Student: What is the target?

Tutor: The copper resistance protein CopC from Alphaproteobacteria, possibly just one domain. The site is a surface of strands and loops mixing basic and hydrophobic side chains.

Student: The target sequence is MNHFLKLLTLVSFGTAVFSQALAHSDIEMTIPDNEAILEEVPETITIHMISKVRLTKVEMQYEDHPIVKIDISEYKKFQKEFTLTIETMGAGIYGIFWRALGQDGHPMNGSFTFTVIE

The starting binder, a nanobody, is QVQLQESGGGLVQAGGSLRLSCKASGIIFPEYIMTWYRQAPGKERELVALITEESDPSTVDSVKGRFTISRDNVQNTVYLEMNNLKPEDTAVYYCNAMNFDRDEEYWGQGTQVTVSS

The two are predicted to dock like this:
């Protein structure tokens, strides 16, 4: 019951991720996808915006640990794609929170999550 | 009371240079992203340059290599150094301070820059 049922539940949760990713008009895609379930902790994340932006802050929260800043110092231009190195913390839930300014100056923010299982 | 006070605008010939300043009061200046915008007659306001709380500057493509933004957190002042000015740079330039955590945004009154051909 327990492990087999948990696997089926995880697959069902993956399906719900599509609706939430499509609701964010500023994001074209992320890697990992929002609410993705992974077997290994990724070394990087990718954020692909619909239009050029200046990324101003990215933060990560692993489980209930304190939020940490992700280094974005390489990204000083208005651009659409950002690949960021993250600290690998192990299995668990990762939250990514980002902030940016558009070329017209409007502020933007968003978030996505992914879960790493063993 | 928050105030952003721009200065350094004026009339200059094409190819010339100007340095704009924006002095802030009433905010904890190092906590704000500082941005220069401009608005030419009949056009929408557009972002020109920004500098983050961590002093990381960015400029838009149209002024890259000609404009430099910097900040002095002791004097609570942001600067826009404008070189090789062109007539299309003619606009009112506005200083902006933004803090995402506080949901705060402030604007200066603007300073006119006019570049004659």
């Amino acid at each position: 019951m327990n492990h087999f049922l948990k696997l089926l539940t995880l697959v069902s949760f993956g399906t719900a991720v599509f609706s939430q990713a499509l609701a964010h008009s500023d994001i074209e895609m992320t890697i990992p996808d929002n609410e993705a379930i992974l077997e290994e902790v990724p070394e990087t994340i990718t954020i692909h915006m619909i239009s050029k932006v200046r990324l101003t802050k990215v933060e990560m929260q692993y489980e209930d640990h304190p939020i940490v800043k992700i280094d974005i110092s390489e990204y000083k231009k208005f651009q659409k794609e950002f690949t960021l190195t993250i600290e690998t913390m192990g299995a668990g839930i990762y939250g990514i929170f980002w902030r940016a300014l558009g070329q017209d100056g409007h502020p933007m923010n968003g978030s996505f999550t992914f879960t790493v299982i063993e | 009371q928050v105030q952003l006070q721009e200065s350094g605008g004026g009339l200059v010939q094409a190819g010339g240079s100007l340095r704009l300043s924006c002095k802030a009061s009433g905010i904890i200046f190092p906590e704000y992203i500082m941005t220069w915008y401009r608005q030419a007659p009949g056009k929408e306001r557009e972002l020109v340059a920004l500098i983050t709380e961590e002093s990381d500057p960015s400029t838009v493509d149209s002024v890259k290599g000609r404009f430099t933004i910097s900040r002095d957190n002791v004097q609570n002042t942001v600067y826009l150094e404008m070189n090789n000015l062109k007539p299309e740079d003619t606009a009112v330039y506005y200083c902006n301070a933004m803090n995402f955590d506080r949901d705060e945004e402030y604007w200066g009154q603007g300073t006119q820059v006019t570049v004659s051909s």

How are substitutions judged?

Tutor: Each step is compared with the incumbent, the best design so far. Nothing is measured in a lab; structures and effects alike are computed predictions. Numbering runs sequentially along each chain, without an antibody scheme.

Student: What about F100I? In the binder's CDR3, F100 rests against target R99, L101 and P107.

Tutor: The predicted effect is negative, with no reliable pose. A branched side chain probably cannot cover that patch as a flat ring does.

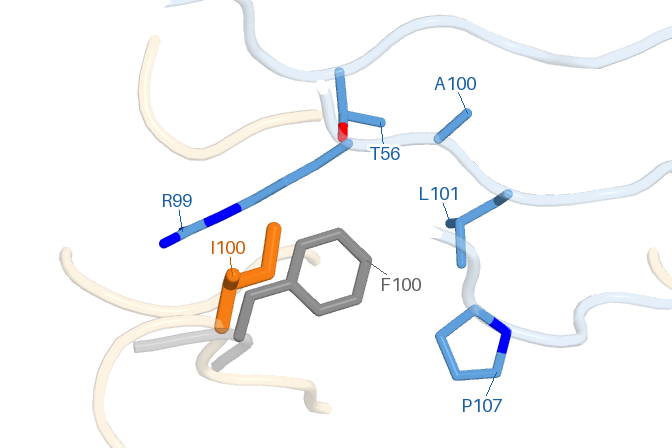
F100I near target R99, L101 and P107, with the old side chain gray, the new one orange and target residues blue. Each close-up shows one of several predicted models, with close polar atoms joined by dashes; the text follows the consensus of the predictions, so the two can differ.

Student: And I33S, where the CDR1 isoleucine packs against target T56?

Tutor: It is predicted to be harmful, and the binder's placement becomes uncertain. Small, polar serine likely gives up a useful nonpolar contact.

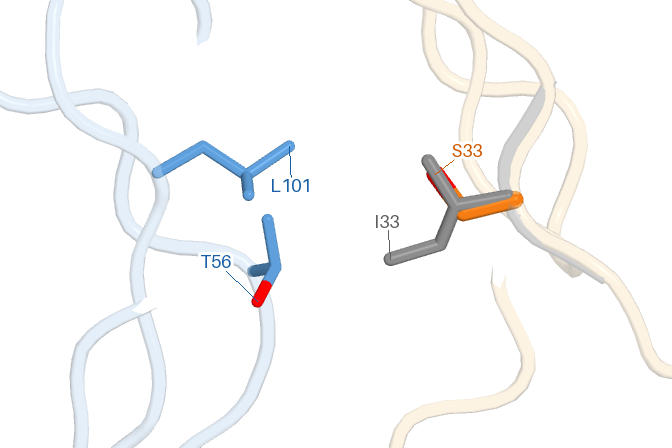
I33S beside target T56 and L101.

Student: D56N/D101G changes two salt-bridging aspartates: CDR2's D56 pairs with target K76, and CDR3's D101 with target K57 and R99.

Tutor: The predicted effect is negative, and no convincing complex emerges. Losing two acids opposite basic residues is a plausible cause, though their shares cannot be separated.

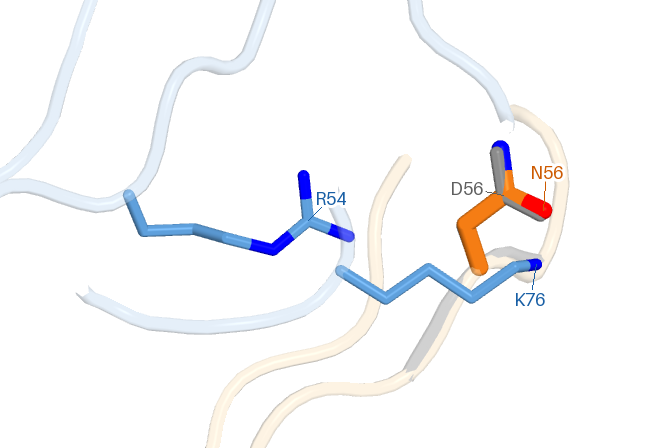
D56N with target R54 and K76.

Student: E54 in CDR2 forms a salt bridge with target K69. What does E54N do?

Tutor: That is predicted to be harmful, leaving the docking in doubt. Asparagine is shorter and neutral, so reach, charge or both may matter.

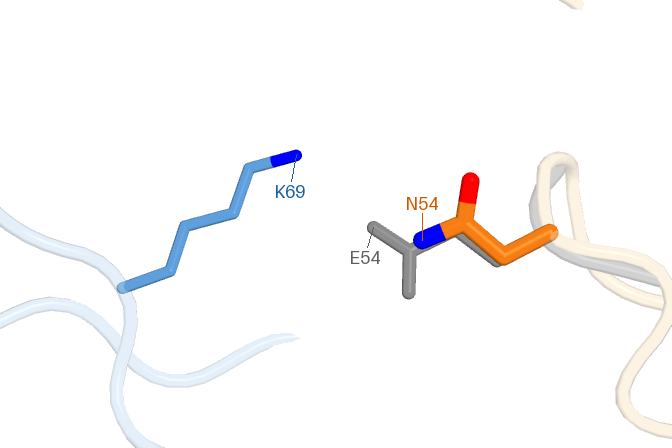
E54N beside target K69.

Student: What of F100L/D101S, replacing the ring on target R99, L101 and P107 and the acid paired with target K57 and R99?

Tutor: Together they have a negative predicted effect, without a dependable pose. Leucine keeps hydrophobicity but not the flat face, and serine has no charge; either could be responsible.

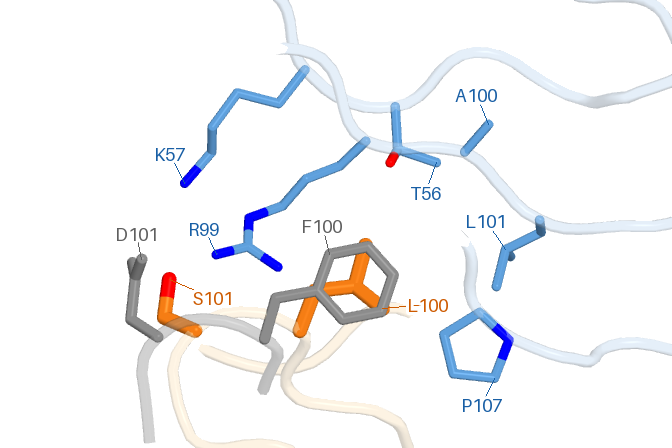
F100L/D101S near target K57, R99, L101 and P107.

Student: And D101S alone, at those same salt bridges to target K57 and R99?

Tutor: It too is predicted to be harmful, with no trustworthy placement. This isolates binder position 101 and suggests that a hydroxyl cannot replace the carboxylate.

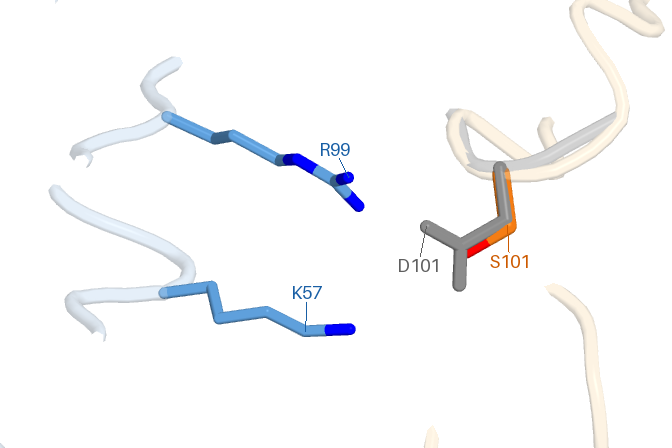
D101S with target K57 and R99.

Student: T52 in CDR2 only grazes target R54. How does T52L fare?

Tutor: The predicted effect is positive, making this the incumbent. Leucine packs against target R54 and T56, probably using its longer reach to cover their nonpolar parts. That seems to outweigh losses elsewhere: binder Y37 loses its hydrogen bond to target G105's backbone, binder L47 leaves G105, and binder L50 leaves target L101.

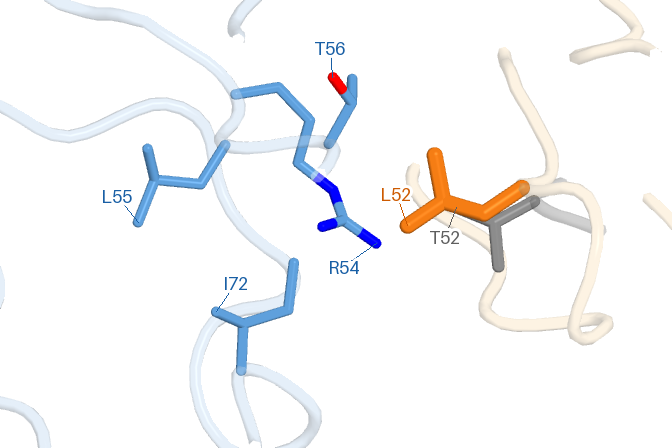
T52L near target R54, L55 and T56.

Student: With L52 in place, what about I33V, trimming the side chain on target T56?

Tutor: Even this is predicted to be harmful. Valine holds no steady target contact, although binder V60 gains packing on target F78. As with serine, the side chain seems too short.

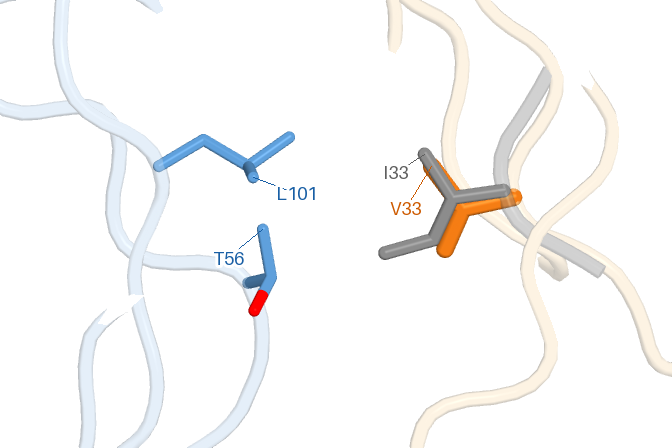
I33V beside target T56 and L101.

Student: What does L52V/D56Q do? Binder L52 packs on target R54 and T56, while binder D56 bridges to target K76 and hydrogen-bonds through its backbone to R54.

Tutor: The predicted effect is negative. Valine keeps only T56, glutamine keeps only the backbone bond, and binder E54 loses its bridge to target K69. Binder Y37 and L47 regain target G105, and binder S55's backbone bonds to target K76, but these apparently cannot repay the lost packing and charge pairs.

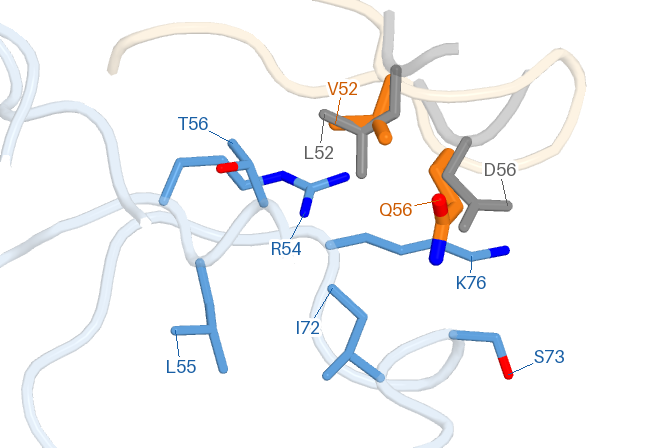
L52V/D56Q near target R54, T56 and K76.

Student: And L50F/L52W? In CDR2, L50 lies against target R54 and F78, and L52 against target R54 and T56.

Tutor: This is predicted to be very harmful, with no credible pose. Two bulky rings may crowd the space around target R54, though neither is tested alone.

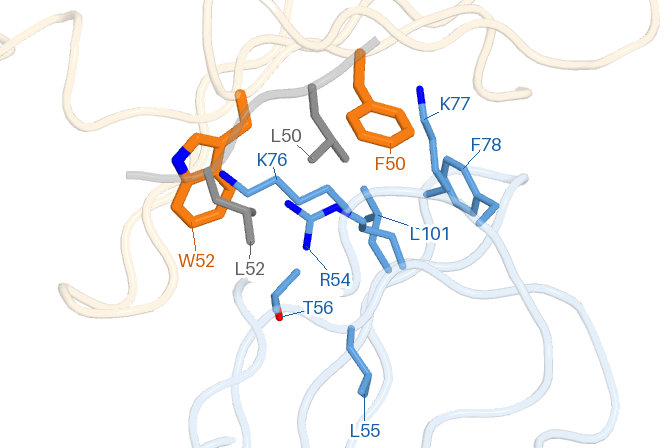
L50F/L52W near target R54, T56 and F78.

Student: P57D/S58Q is also in CDR2. P57 brushes target R54 and K76, while S58 packs on R54 and hydrogen-bonds to K76's backbone.

Tutor: The predicted effect is strongly negative, and the docking is uncertain. An added acid might seem suited to these basic neighbours, but glutamine may be too long for serine's close-range bond. Either change could be at fault.

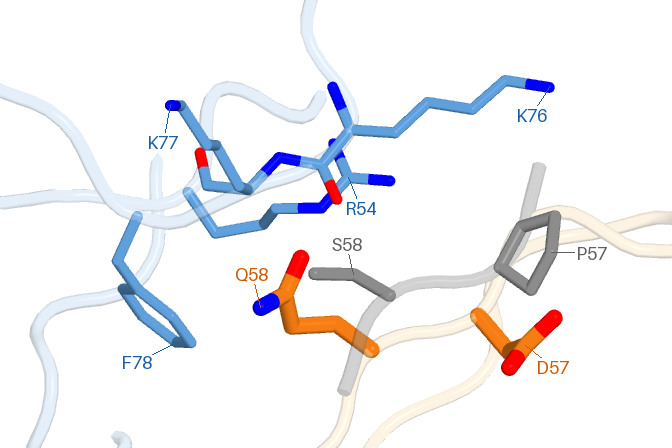
P57D/S58Q near target R54, K76 and F78.

Student: What about I33L/L50V, at the contact with target T56 and the one with target R54 and F78?

Tutor: The pair is predicted to be very harmful, and no reliable complex forms. Both positions stay hydrophobic, so shape probably matters: one branch point moves and one side chain shortens.

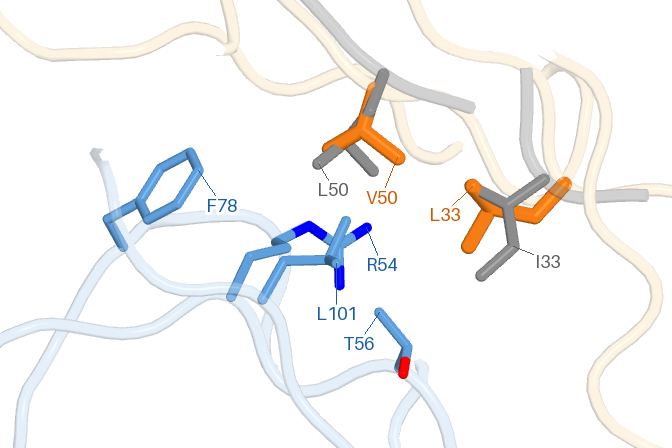
I33L/L50V near target R54, T56, F78 and L101.

Student: M98 in CDR3 packs against target L101 and P107. How does M98T do?

Tutor: Its predicted effect is negative. Threonine makes no lasting target contact, though binder L47 regains target G105. A short, partly polar side chain likely leaves the hydrophobic patch uncovered.

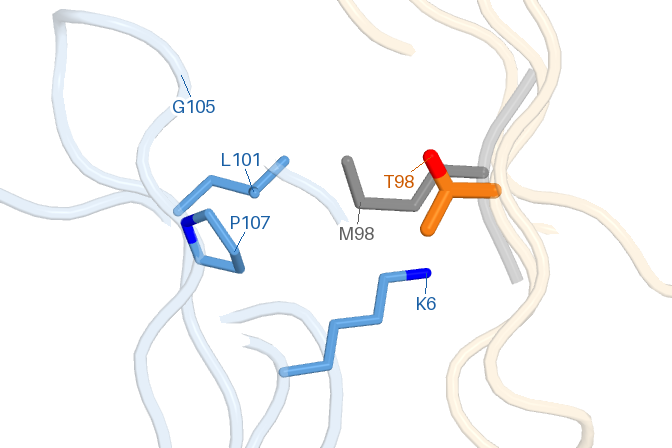
M98T near target L101, G105 and P107.

Student: And D101V/D103Y in CDR3? D101 bridges to target K57 and R99, whereas D103 has no steady partner.

Tutor: That is predicted to be harmful. Valine only skims target R99, tyrosine hardly reaches target N109, and binder L52 slips off target R54. The lost charge is a likely cause, consistent with D101S.

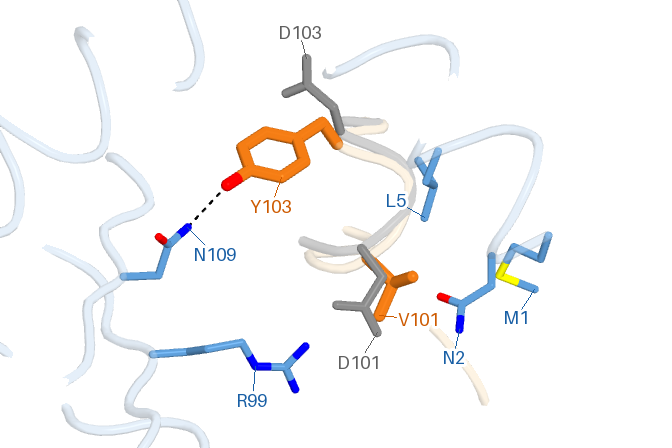
D101V/D103Y near target R99 and N109.

Student: What does P57S do, given the proline's faint contact with target R54 and K76?

Tutor: It is predicted to be harmless but no help, so the incumbent stays. Serine touches the same residues just as lightly. Binder Y37 regains its bond to target G105 while binder L52 loses target R54, perhaps an even trade.

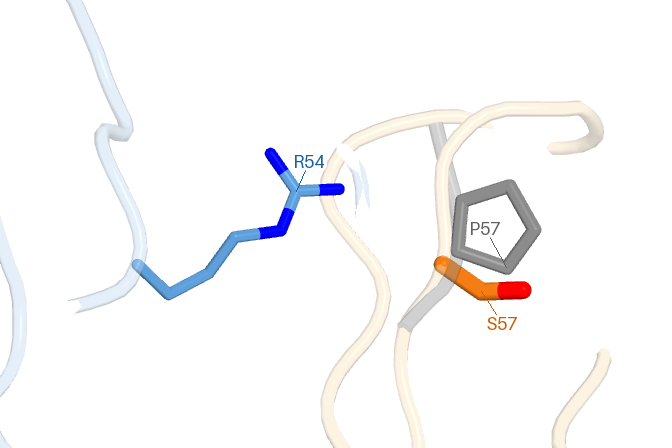
P57S beside target R54.

Student: What about M98F, again replacing the methionine on target L101 and P107?

Tutor: The predicted effect is strongly positive, and this becomes the incumbent. Phenylalanine packs on P107 alone, and binder D101 loses its bridge to target K57, so the contacts alone don't explain the gain. A rigid aromatic face may fit against proline better than flexible methionine or small threonine.

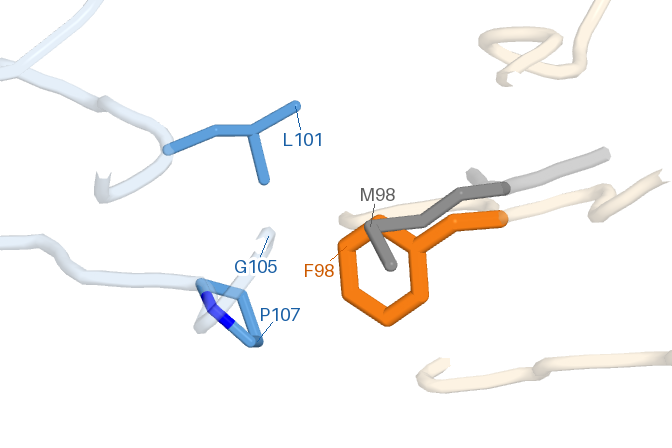
M98F near target L101, G105 and P107.

Student: And L52F/D56E? Binder L52 now packs on target T56, and binder D56 bridges to target R54 and K76.

Tutor: They are predicted to be very harmful, leaving no dependable pose. Charge is preserved, so the ring's bulk or the acid's extra length may be the trouble.

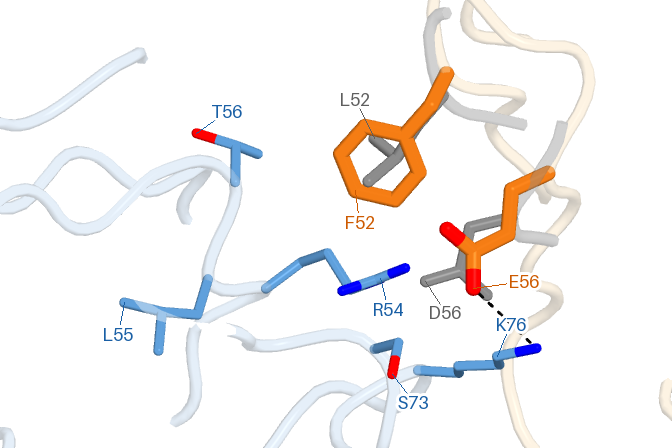
L52F/D56E near target R54, T56 and K76.

Student: What of P57S/N99S? Binder P57 lightly touches target R54 and K76, and CDR3's N99 has no steady target contact.

Tutor: This is predicted to be helpful and becomes the incumbent. The backbone of S57 hydrogen-bonds to target R54, perhaps because the loop is freer without proline, while S99 still has no steady partner. P57S alone was neutral before M98F, and N99S is never isolated, so neither can take the credit.

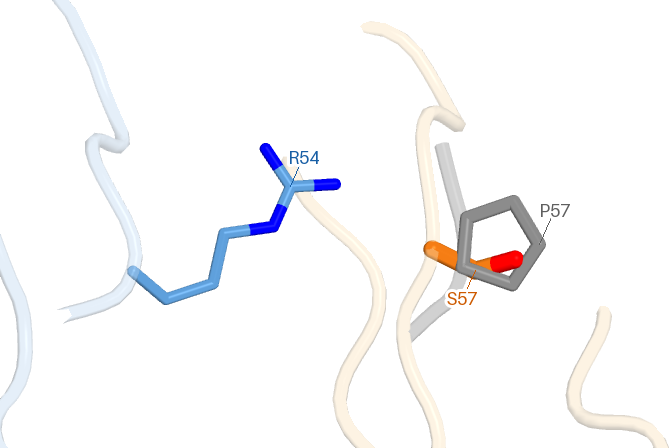
P57S beside target R54.

Student: Which design is best overall?

Tutor: The one carrying T52L/P57S/M98F/N99S, predicted to be far better than the start, with a confidently modelled interface. Its sequence is QVQLQESGGGLVQAGGSLRLSCKASGIIFPEYIMTWYRQAPGKERELVALILEESDSSTVDSVKGRFTISRDNVQNTVYLEMNNLKPEDTAVYYCNAFSFDRDEEYWGQGTQVTVSS

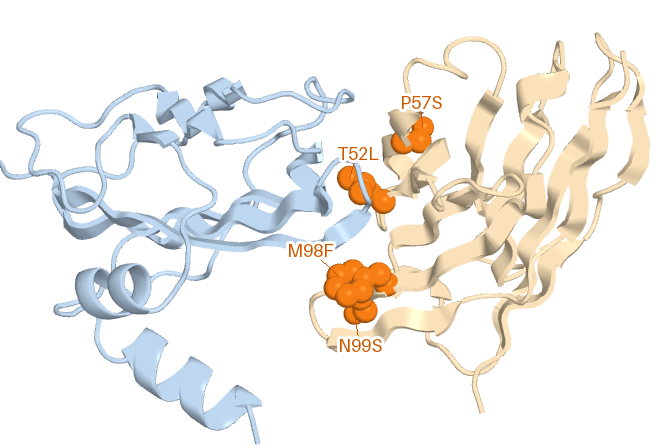
The final complex, target pale blue and binder pale orange, with side chains that differ from the start as orange spheres.

Student: So what does this target want from a binder?

Tutor: The predictions favor hydrophobic packing flanked by acids. On the binder, that means phenylalanine at 98 against target P107 and at 100 against target R99, L101 and P107. It also means isoleucine at 33 and leucine at 52 over target T56, with leucine at 50 against target R54 and F78.

They favor keeping binder E54, D56 and D101 opposite target K69, K76 and R99, respectively. Serine at binder 58 hydrogen-bonds to target R54 and K76's backbone, and serines at 57 and 99 are favored as a pair. The evidence for keeping 50, 56 and 58 comes only from combined substitutions.

The predictions argue against neutralizing those acids, shortening 33 or 98, or removing the ring at 100. Combinations that put aromatics at 50 or 52, or longer side chains at 56 or 58, also fare poorly, so added bulk in CDR2 calls for caution.